# Fitting a minibinder to an NTF2 fold immunity protein

This site asks a binder to satisfy charged and greasy groups side by side. The target, an NTF2 fold immunity protein domain-containing protein from Pseudomonadota, presents basic Lys62, Lys68 and Arg96, acidic Glu65, Glu122 and Asp124, and aromatic Phe31, Trp119 and Phe123. Covering the rings can pay off, but burying a charge without a partner is costly.

Target sequence: MENAKEILFKFFDEMYLWNKDAYQYTQENGFSSKTQKVLLSILEPIVKKFCTKKISDRISVKCSEIPKYDKNNLLLERTEEINKNKIAFYIRELNRSKSLYKYTLIYKNGVWLIDRKDWFVEFDNKWEKHYI

The starting design, a 68-residue minibinder: QDFYERLDQEDQRILEHIQRVLSPEEFRELVERAARETRGRSPDEFVFVLYELYKEFMEERRRRRRRQ

Structure prediction before any mutation:
Amino acid sequence: MENAKEILFKFFDEMYLWNKDAYQYTQENGFSSKTQKVLLSILEPIVKKFCTKKISDRISVKCSEIPKYDKNNLLLERTEEINKNKIAFYIRELNRSKSLYKYTLIYKNGVWLIDRKDWFVEFDNKWEKHYI
Amino acid sequence: QDFYERLDQEDQRILEHIQRVLSPEEFRELVERAARETRGRSPDEFVFVLYELYKEFMEERRRRRRRQ
């Protein structure tokens, strides 16, 4: 029922909230392996909700004071309809390092899921598989 | 070291690249400028500002080399 863009931006909202909470938790508890396991346990349901299993090897619990995924600082620069079941969105961060990302979504079993995130590495002029 | 380990993967790659390309003296100079510009702001902004300064530095260096 929700289109691919709506799914992607809902994912941004949930990841934004996780990032803010994770940063506060890390400030209070340090970034030990115990802390990382707690952060991952909270993150995994979000990833399972929005992403394919392919994302599982690209999950990171690192977080920052200036949060990632703030949709007010993300610009959709381009949409690429690869086929009826596969769409790529090119997302520019307007803050932080002003990075360009590509999110590839696939339509599977009646729902759009995030299958891949790529980062454009400016100094190498090429795309690289990235972490959520 | 603790600062570096807390950086996300993108910021680590950016920092490693900058340090590899610049001489120790150039790196130190840009680091000091970034530290001054981010004083009193979030420590996260350090890498963001350093990268902007790096890009400006490299653009200027490229302009000089094209004219020679």

Every structure and change in binding described here is computed, not measured. Each variant is built on the best design so far, called the working design, and compared with it. Edits always refer to binder residues.

## Helix 1 and the aromatic contacts

The first variant combines R6V, I14Q and F48Q. The binder's Arg6 only grazes target Gln27 and Lys62, Ile14 rests on target Trp119, and Phe48 lies against target Arg96 and Ser97. When these edits are modeled, the complex is destabilized. Val6 reaches target Phe31, but both glutamines make only glancing contact, so lost nonpolar packing may outweigh the gain.

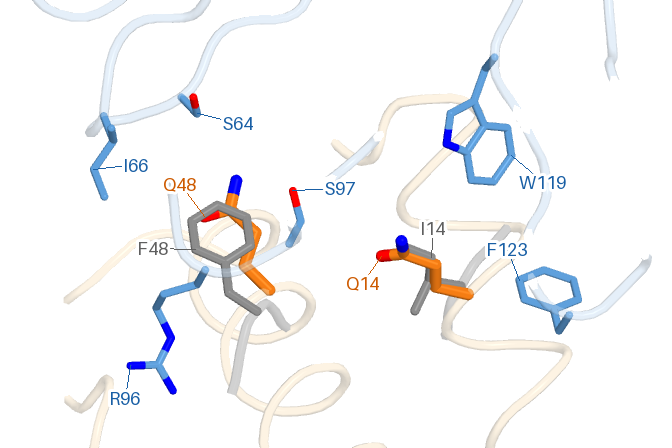
F48Q and I14Q near target Ile66, Arg96, Ser97, Trp119 and Phe123, with old side chains gray, new ones orange and target residues blue. In every panel, a dashed line is a polar contact in that particular model; only those that persist from model to model count as bonds in the text.

E5L replaces a glutamate whose backbone hydrogen-bonds to target Lys62. This variant is dropped, as it is predicted to bind far worse. Leu5 keeps the backbone bond. Farther off, binder Glu10 trades target Ser99 for His130, and binder Phe48 leaves target Arg96, but the contacts do not clearly explain so large a loss.

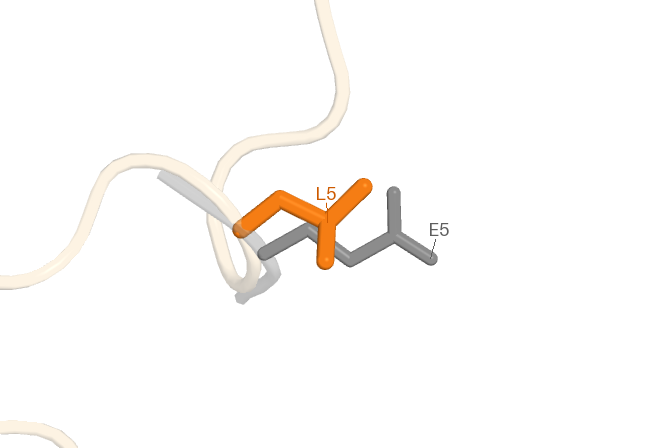
E5L, with no target residue close enough to be drawn.

Next come Q9H, R39A and F48T. Binder Gln9 hydrogen-bonds to target Ser60 and leans on Tyr131, binder Arg39 has no lasting contact, and Phe48 covers target Arg96 and Ser97. Set against the working design, this variant is a roughly equivalent binder in the prediction. His9 keeps both of glutamine's partners and adds target Lys62, while Thr48 holds only Arg96. Small gains and losses may cancel, and the edits are not kept.

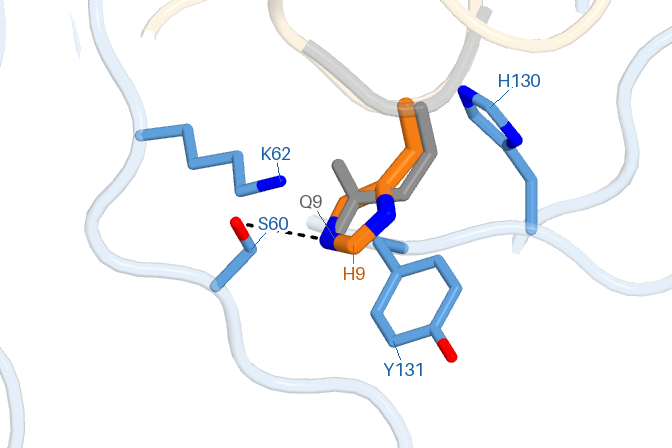
Q9H among target Ser60, Lys62, His130 and Tyr131.

Y51N shortens a tyrosine that hydrogen-bonds to target Glu122 and packs against Phe123. The computed interaction loses strength against the working design. Asn51 makes no steady contact, and the backbone bonds from binder Glu5 and Leu7 to target Lys62 also disappear. Asparagine is polar, but probably too short to span the gap that the ring fills.

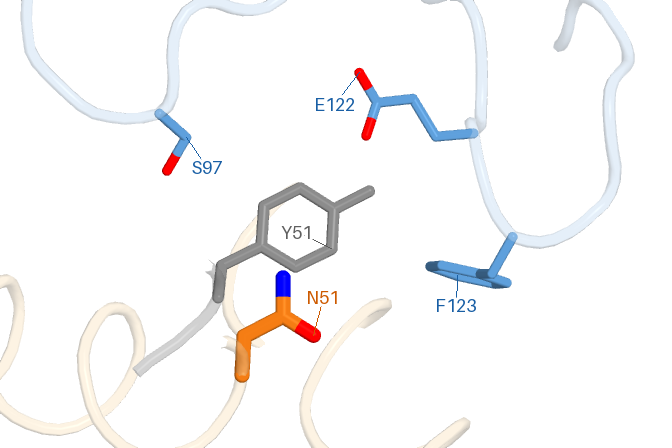
Y51N beside target Ser97, Glu122 and Phe123.

L7F, R13M and E45D arrive together. The backbone of binder Leu7 bonds to target Lys62, and binder Glu45 lies on target Ile66. Binder Arg13 rests on target Trp119 while forming salt bridges with Asp124 and Glu128. With these edits installed, the binder is expected to be far inferior. Met13 still covers the tryptophan but cannot pair with the acids, and Phe7 and Asp45 hardly reach their partners. The lost salt bridges are a plausible cause, though the edits cannot be separated.

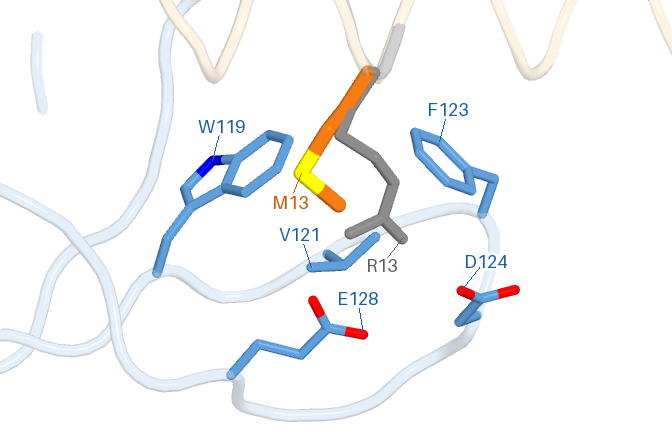
R13M with target Trp119, Val121, Phe123, Asp124 and Glu128.

R6M alone replaces the arginine that skims target Gln27 and Lys62. When it is modeled, the complex is stabilized, and this variant becomes the working design. Met6 settles on target Phe31, although binder Tyr51 gives up its hydrogen bond to target Glu122. A flexible nonpolar chain probably suits the ring better than a charge with no partner. Valine also reaches Phe31 in an earlier, unsuccessful combination, so that contact alone guarantees nothing.

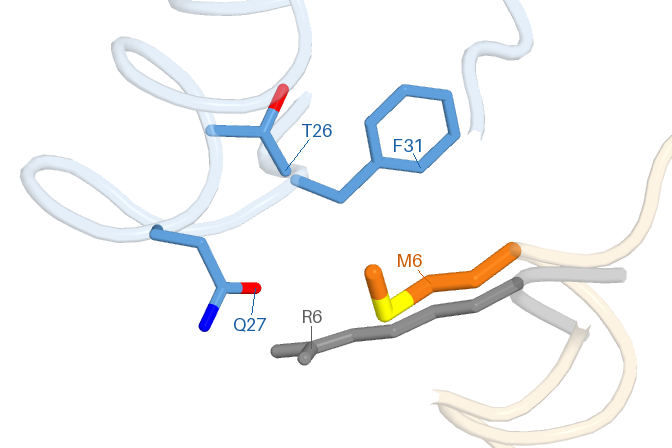
R6M near target Thr26, Gln27 and Phe31.

## Helix 4 and the flanks of the interface

F48L trims a ring that now touches target Ile66, Arg96 and Ser97. The predicted result is no gain and no loss, so the working design stands. Leu48 retains only Arg96, while binder Asp44 picks up packing on target Ile66. The aromatic ring appears dispensable here.

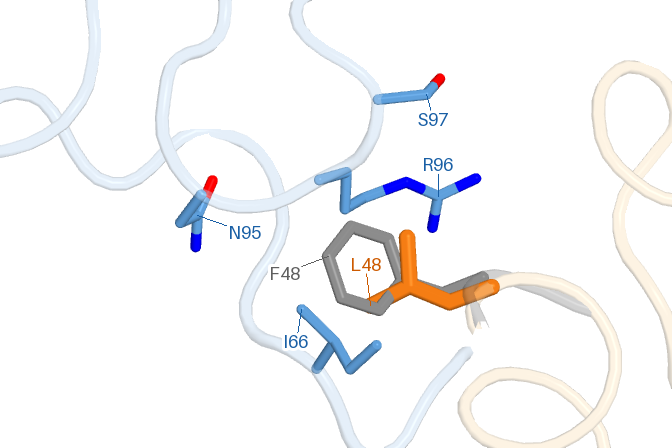
F48L beside target Ile66, Asn95, Arg96 and Ser97.

The next variant carries M6Y, I14M and K55Q. Binder Met6 sits on target Phe31, Ile14 sits on target Trp119, and Lys55, in this model, just brushes target Ser97. Compared with the working design, it is a much weaker predicted binder. Tyr6 stays on Phe31, but Met14 leaves the tryptophan and Gln55 finds no partner. Binder Asp8 also loses its salt bridge to target Arg96, and binder Ser42 loses a hydrogen bond to target Glu65. The cost may be spread across the interface.

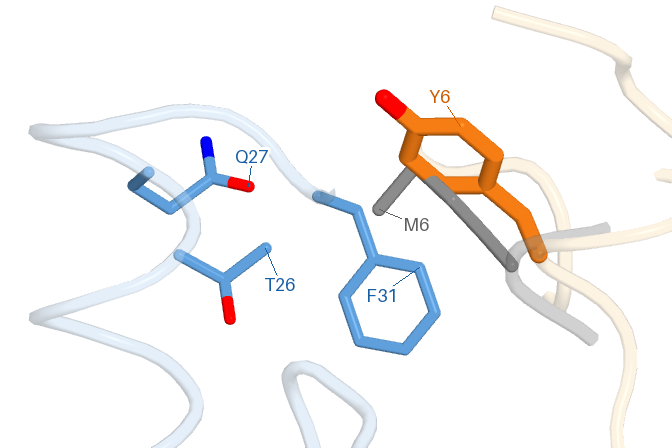
M6Y near target Thr26, Gln27 and Phe31.

Q9H and F48T return, now with E45V. Beforehand, binder Gln9 contacts target Ser60 and Tyr131, Glu45 contacts target Ile66, and Phe48 spans target Ile66, Arg96 and Ser97. The modeled interaction gains strength, and all three edits join Met6 in the working design.

His9 packs against target His130 and Tyr131, Val45 against Glu65 and Ile66, and Thr48 against Ile66 and Arg96. Binder Arg41 gains a salt bridge to target Glu65, while binder Ile14 slips off target Trp119. Removing an acid beside Glu65 may ease repulsion and improve packing. However, the earlier variant with Q9H and F48T also differs at positions 6 and 39, so Val45 cannot take sole credit.

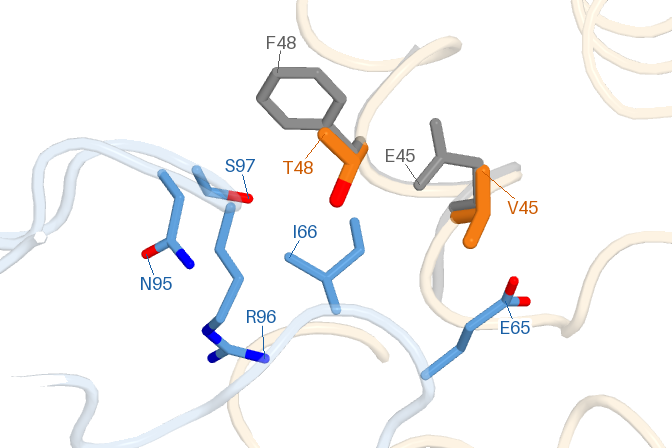
F48T and E45V with target Glu65, Ile66, Asn95, Arg96 and Ser97.

## Around target Lys62, Lys68 and Arg96

D8S, E10Q and T48P are tried together. Binder Asp8 packs on target Lys62 and pairs with Lys68 and Arg96. Binder Glu10 also pairs with target Arg96, hydrogen-bonds to Ser99 and Tyr101, and rests on Trp119, though it lies near acidic Glu93. Binder Thr48 touches target Ile66 and Arg96. With these edits in place, the binder is predicted to be markedly inferior.

Gln10 keeps the hydrogen bonds and adds one to target His130, but neither it nor Ser8 can form a salt bridge. Pro48 retains only Ile66 and may strain its helix. The result suggests that neutral hydrogen bonds are a poor substitute for charge pairing here.

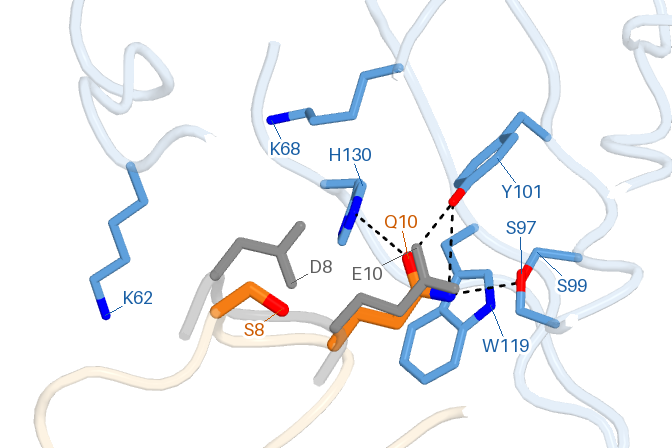
E10Q and D8S with target Lys62, Lys68, Ser97, Ser99, Tyr101, Trp119 and His130.

Another variant joins L7F, D8A and K55E. Binder Leu7 supplies a backbone bond to target Lys62, Asp8 bridges to target Lys68 and Arg96, and Lys55 now pairs with target Glu122. In the model, the complex is strongly destabilized. Phe7 preserves the backbone bond, but the salt bridges at positions 8 and 55 vanish. Binder Asp11 and Asp44 take up target Arg96, apparently without making up the loss.

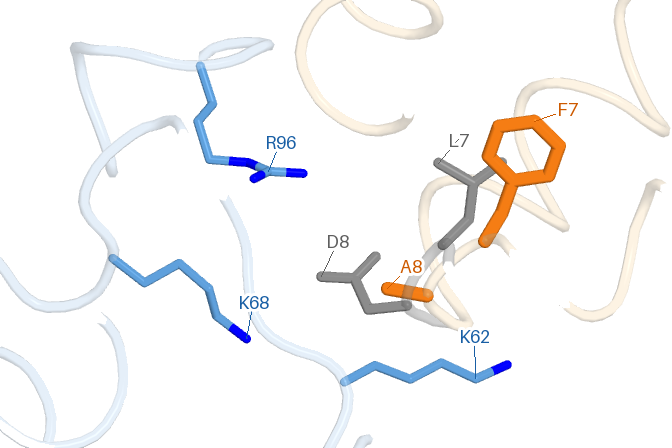
D8A and L7F near target Lys62, Lys68 and Arg96.

## The aromatic rim and the loop at target Glu65

M6W, H9S and H17M change residues that all lie on target rings: Met6 on Phe31, His9 on His130 and Tyr131, and His17 on Phe123. The variant is set aside because its computed binding is worse. Trp6 touches both target Phe31 and Thr26, and Met17 stays on Phe123, but Ser9 scarcely reaches its neighbors. Lost packing at position 9 could be responsible, as could a poor fit of the bulky tryptophan.

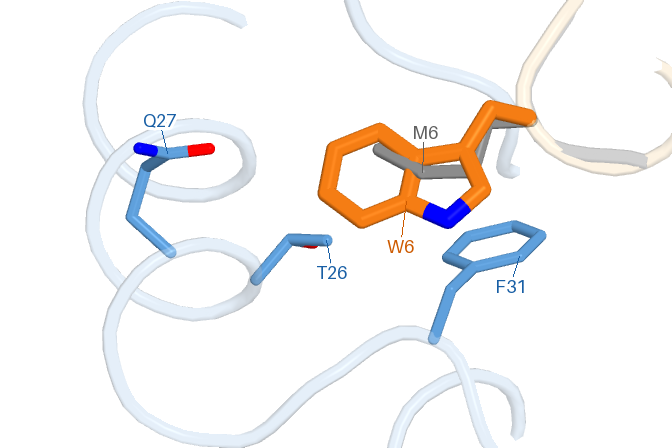
M6W beside target Thr26, Gln27 and Phe31.

R41K, S42T and E52V follow. Binder Arg41 pairs with target Glu65, and binder Glu52 with target Lys98. Binder Ser42 packs on target Tyr23 and hydrogen-bonds to Glu65 through both backbone and side chain. Against the working design, this variant is a weaker binder by prediction. Thr42 reproduces serine's contacts, whereas Lys41 falls almost out of reach and Val52 has no steady partner. The missing salt bridges are the likeliest explanation.

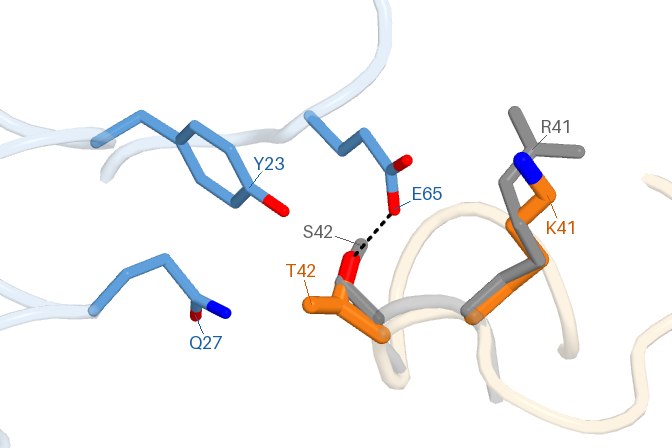
S42T and R41K near target Tyr23, Gln27 and Glu65.

## The amino-terminal helices and their neighbors

D11E, Q12R and T48I are combined. Binder Asp11 only brushes target Arg96 and Ser97, Gln12 brushes target Lys62, and Thr48 lies on target Ile66 and Arg96. The predicted interaction keeps about the same strength, and the edits are not adopted. Glu11 reaches Arg96, but binder Glu10 loses its own bridge to that arginine. Arg12 puts a positive charge near Lys62, and Ile48 holds only Arg96. These changes may simply offset one another.

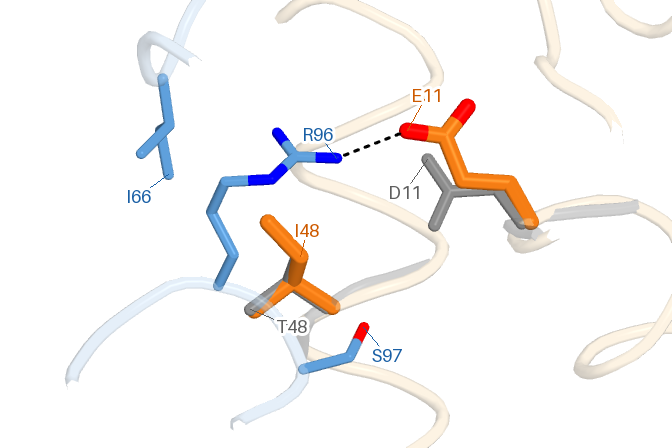
T48I and D11E with target Ile66, Arg96 and Ser97.

D8Q, E10V and Y51L are made at once. Binder Asp8 and Glu10 share target Arg96 and separately engage Lys68, Ser99 and Tyr101. Binder Tyr51 packs on target Ser97 and Glu122 and hydrogen-bonds to the latter. With these edits, the binder is expected to prove far inferior. The model yields no reliable binding arrangement, so new contacts cannot be assigned. Removing both acids and the tyrosine hydroxyl may leave too little to position the binder.

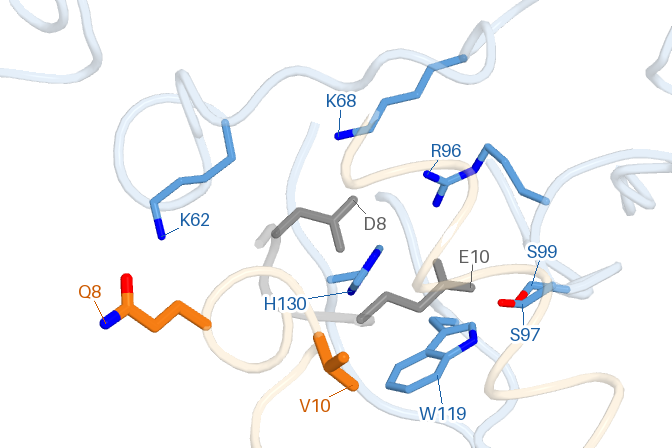
E10V and D8Q, with the variant laid onto the earlier design's pose, near target Lys62, Lys68, Arg96, Ser99 and Trp119.

E5R reverses the charge of the glutamate whose backbone bonds to target Lys62. When it is modeled, the complex is essentially unaffected, and Glu5 stays. Arg5 keeps that bond and adds one to the backbone of target Phe31. Since either charge is tolerated and leucine is not, this position may simply need a polar side chain.

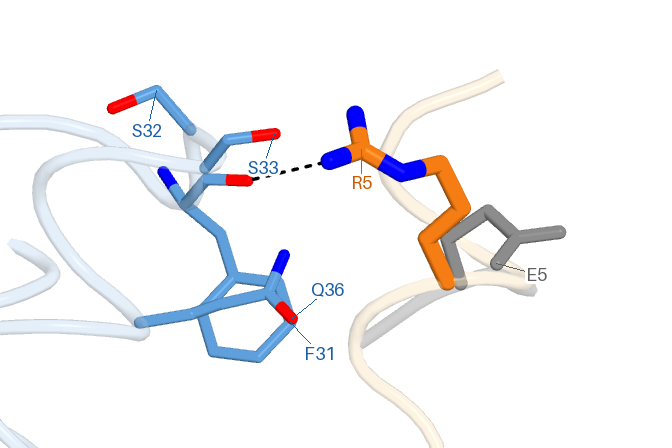
E5R near target Phe31, Ser32, Ser33 and Gln36.

D11E on its own lengthens the aspartate that grazes target Arg96 and Ser97. The variant shows neither gain nor loss in predicted binding and is not carried forward. Glu11 forms a salt bridge with Arg96, while binder Tyr51 loses packing on target Glu122. The arginine is already served by binder Asp8 and Glu10, so another acid probably adds little.

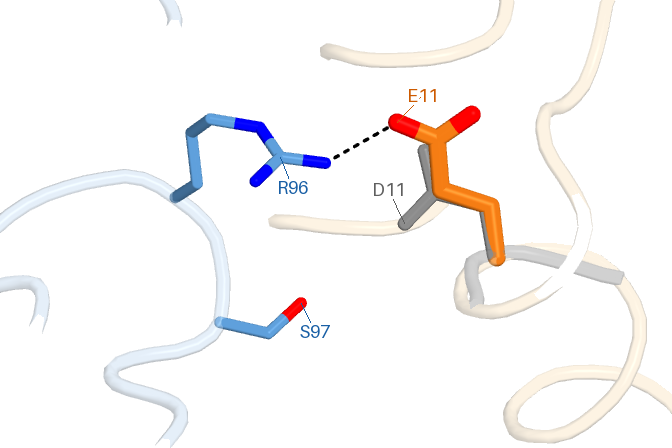
D11E beside target Arg96 and Ser97.

## What this target wants from a binder

The best design carries R6M, Q9H, E45V and F48T. It is predicted to bind far better than the starting design, with a confidently modeled interface.

Final sequence: QDFYEMLDHEDQRILEHIQRVLSPEEFRELVERAARETRGRSPDVFVTVLYELYKEFMEERRRRRRRQ

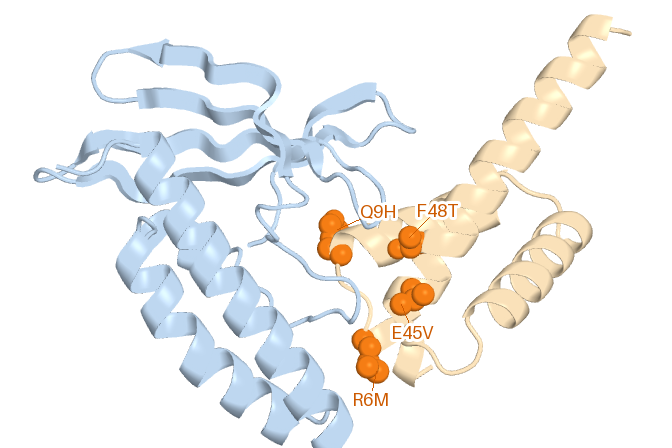
The final complex, with the target pale blue, the binder pale orange and side chains that differ from the start shown as orange spheres.

The predictions favor a charged framework. Acids at binder positions 8 and 10 face target Lys68 and Arg96, and arginine at 13 covers target Trp119 while pairing with Asp124 and Glu128. Binder Arg41, Glu52 and Lys55 meet target Glu65, Lys98 and Glu122, respectively. Every variant that disturbs these residues fares worse, although always with several edits at once. Binder backbone at positions 5 and 7 holds target Lys62, and binder Ser42 and Asp44 hydrogen-bond to the target loop around Glu65.

Around that framework, the models favor methionine at binder position 6 against target Phe31, and tyrosine at 51 reaching toward target Glu122. Both are supported by single edits. His9, Val45 and Thr48 are favored as a set, packing against target His130, Tyr131, Glu65, Ile66 and Arg96. Position 48 does not appear to need a ring.

The predictions argue against leucine at binder position 5, asparagine at 51, and neutralizing the paired charges. They also warn, less directly, against bulky aromatics at 6 and 7 and against replacing Ile14. An extra salt bridge to the already paired target Arg96 brings no computed benefit.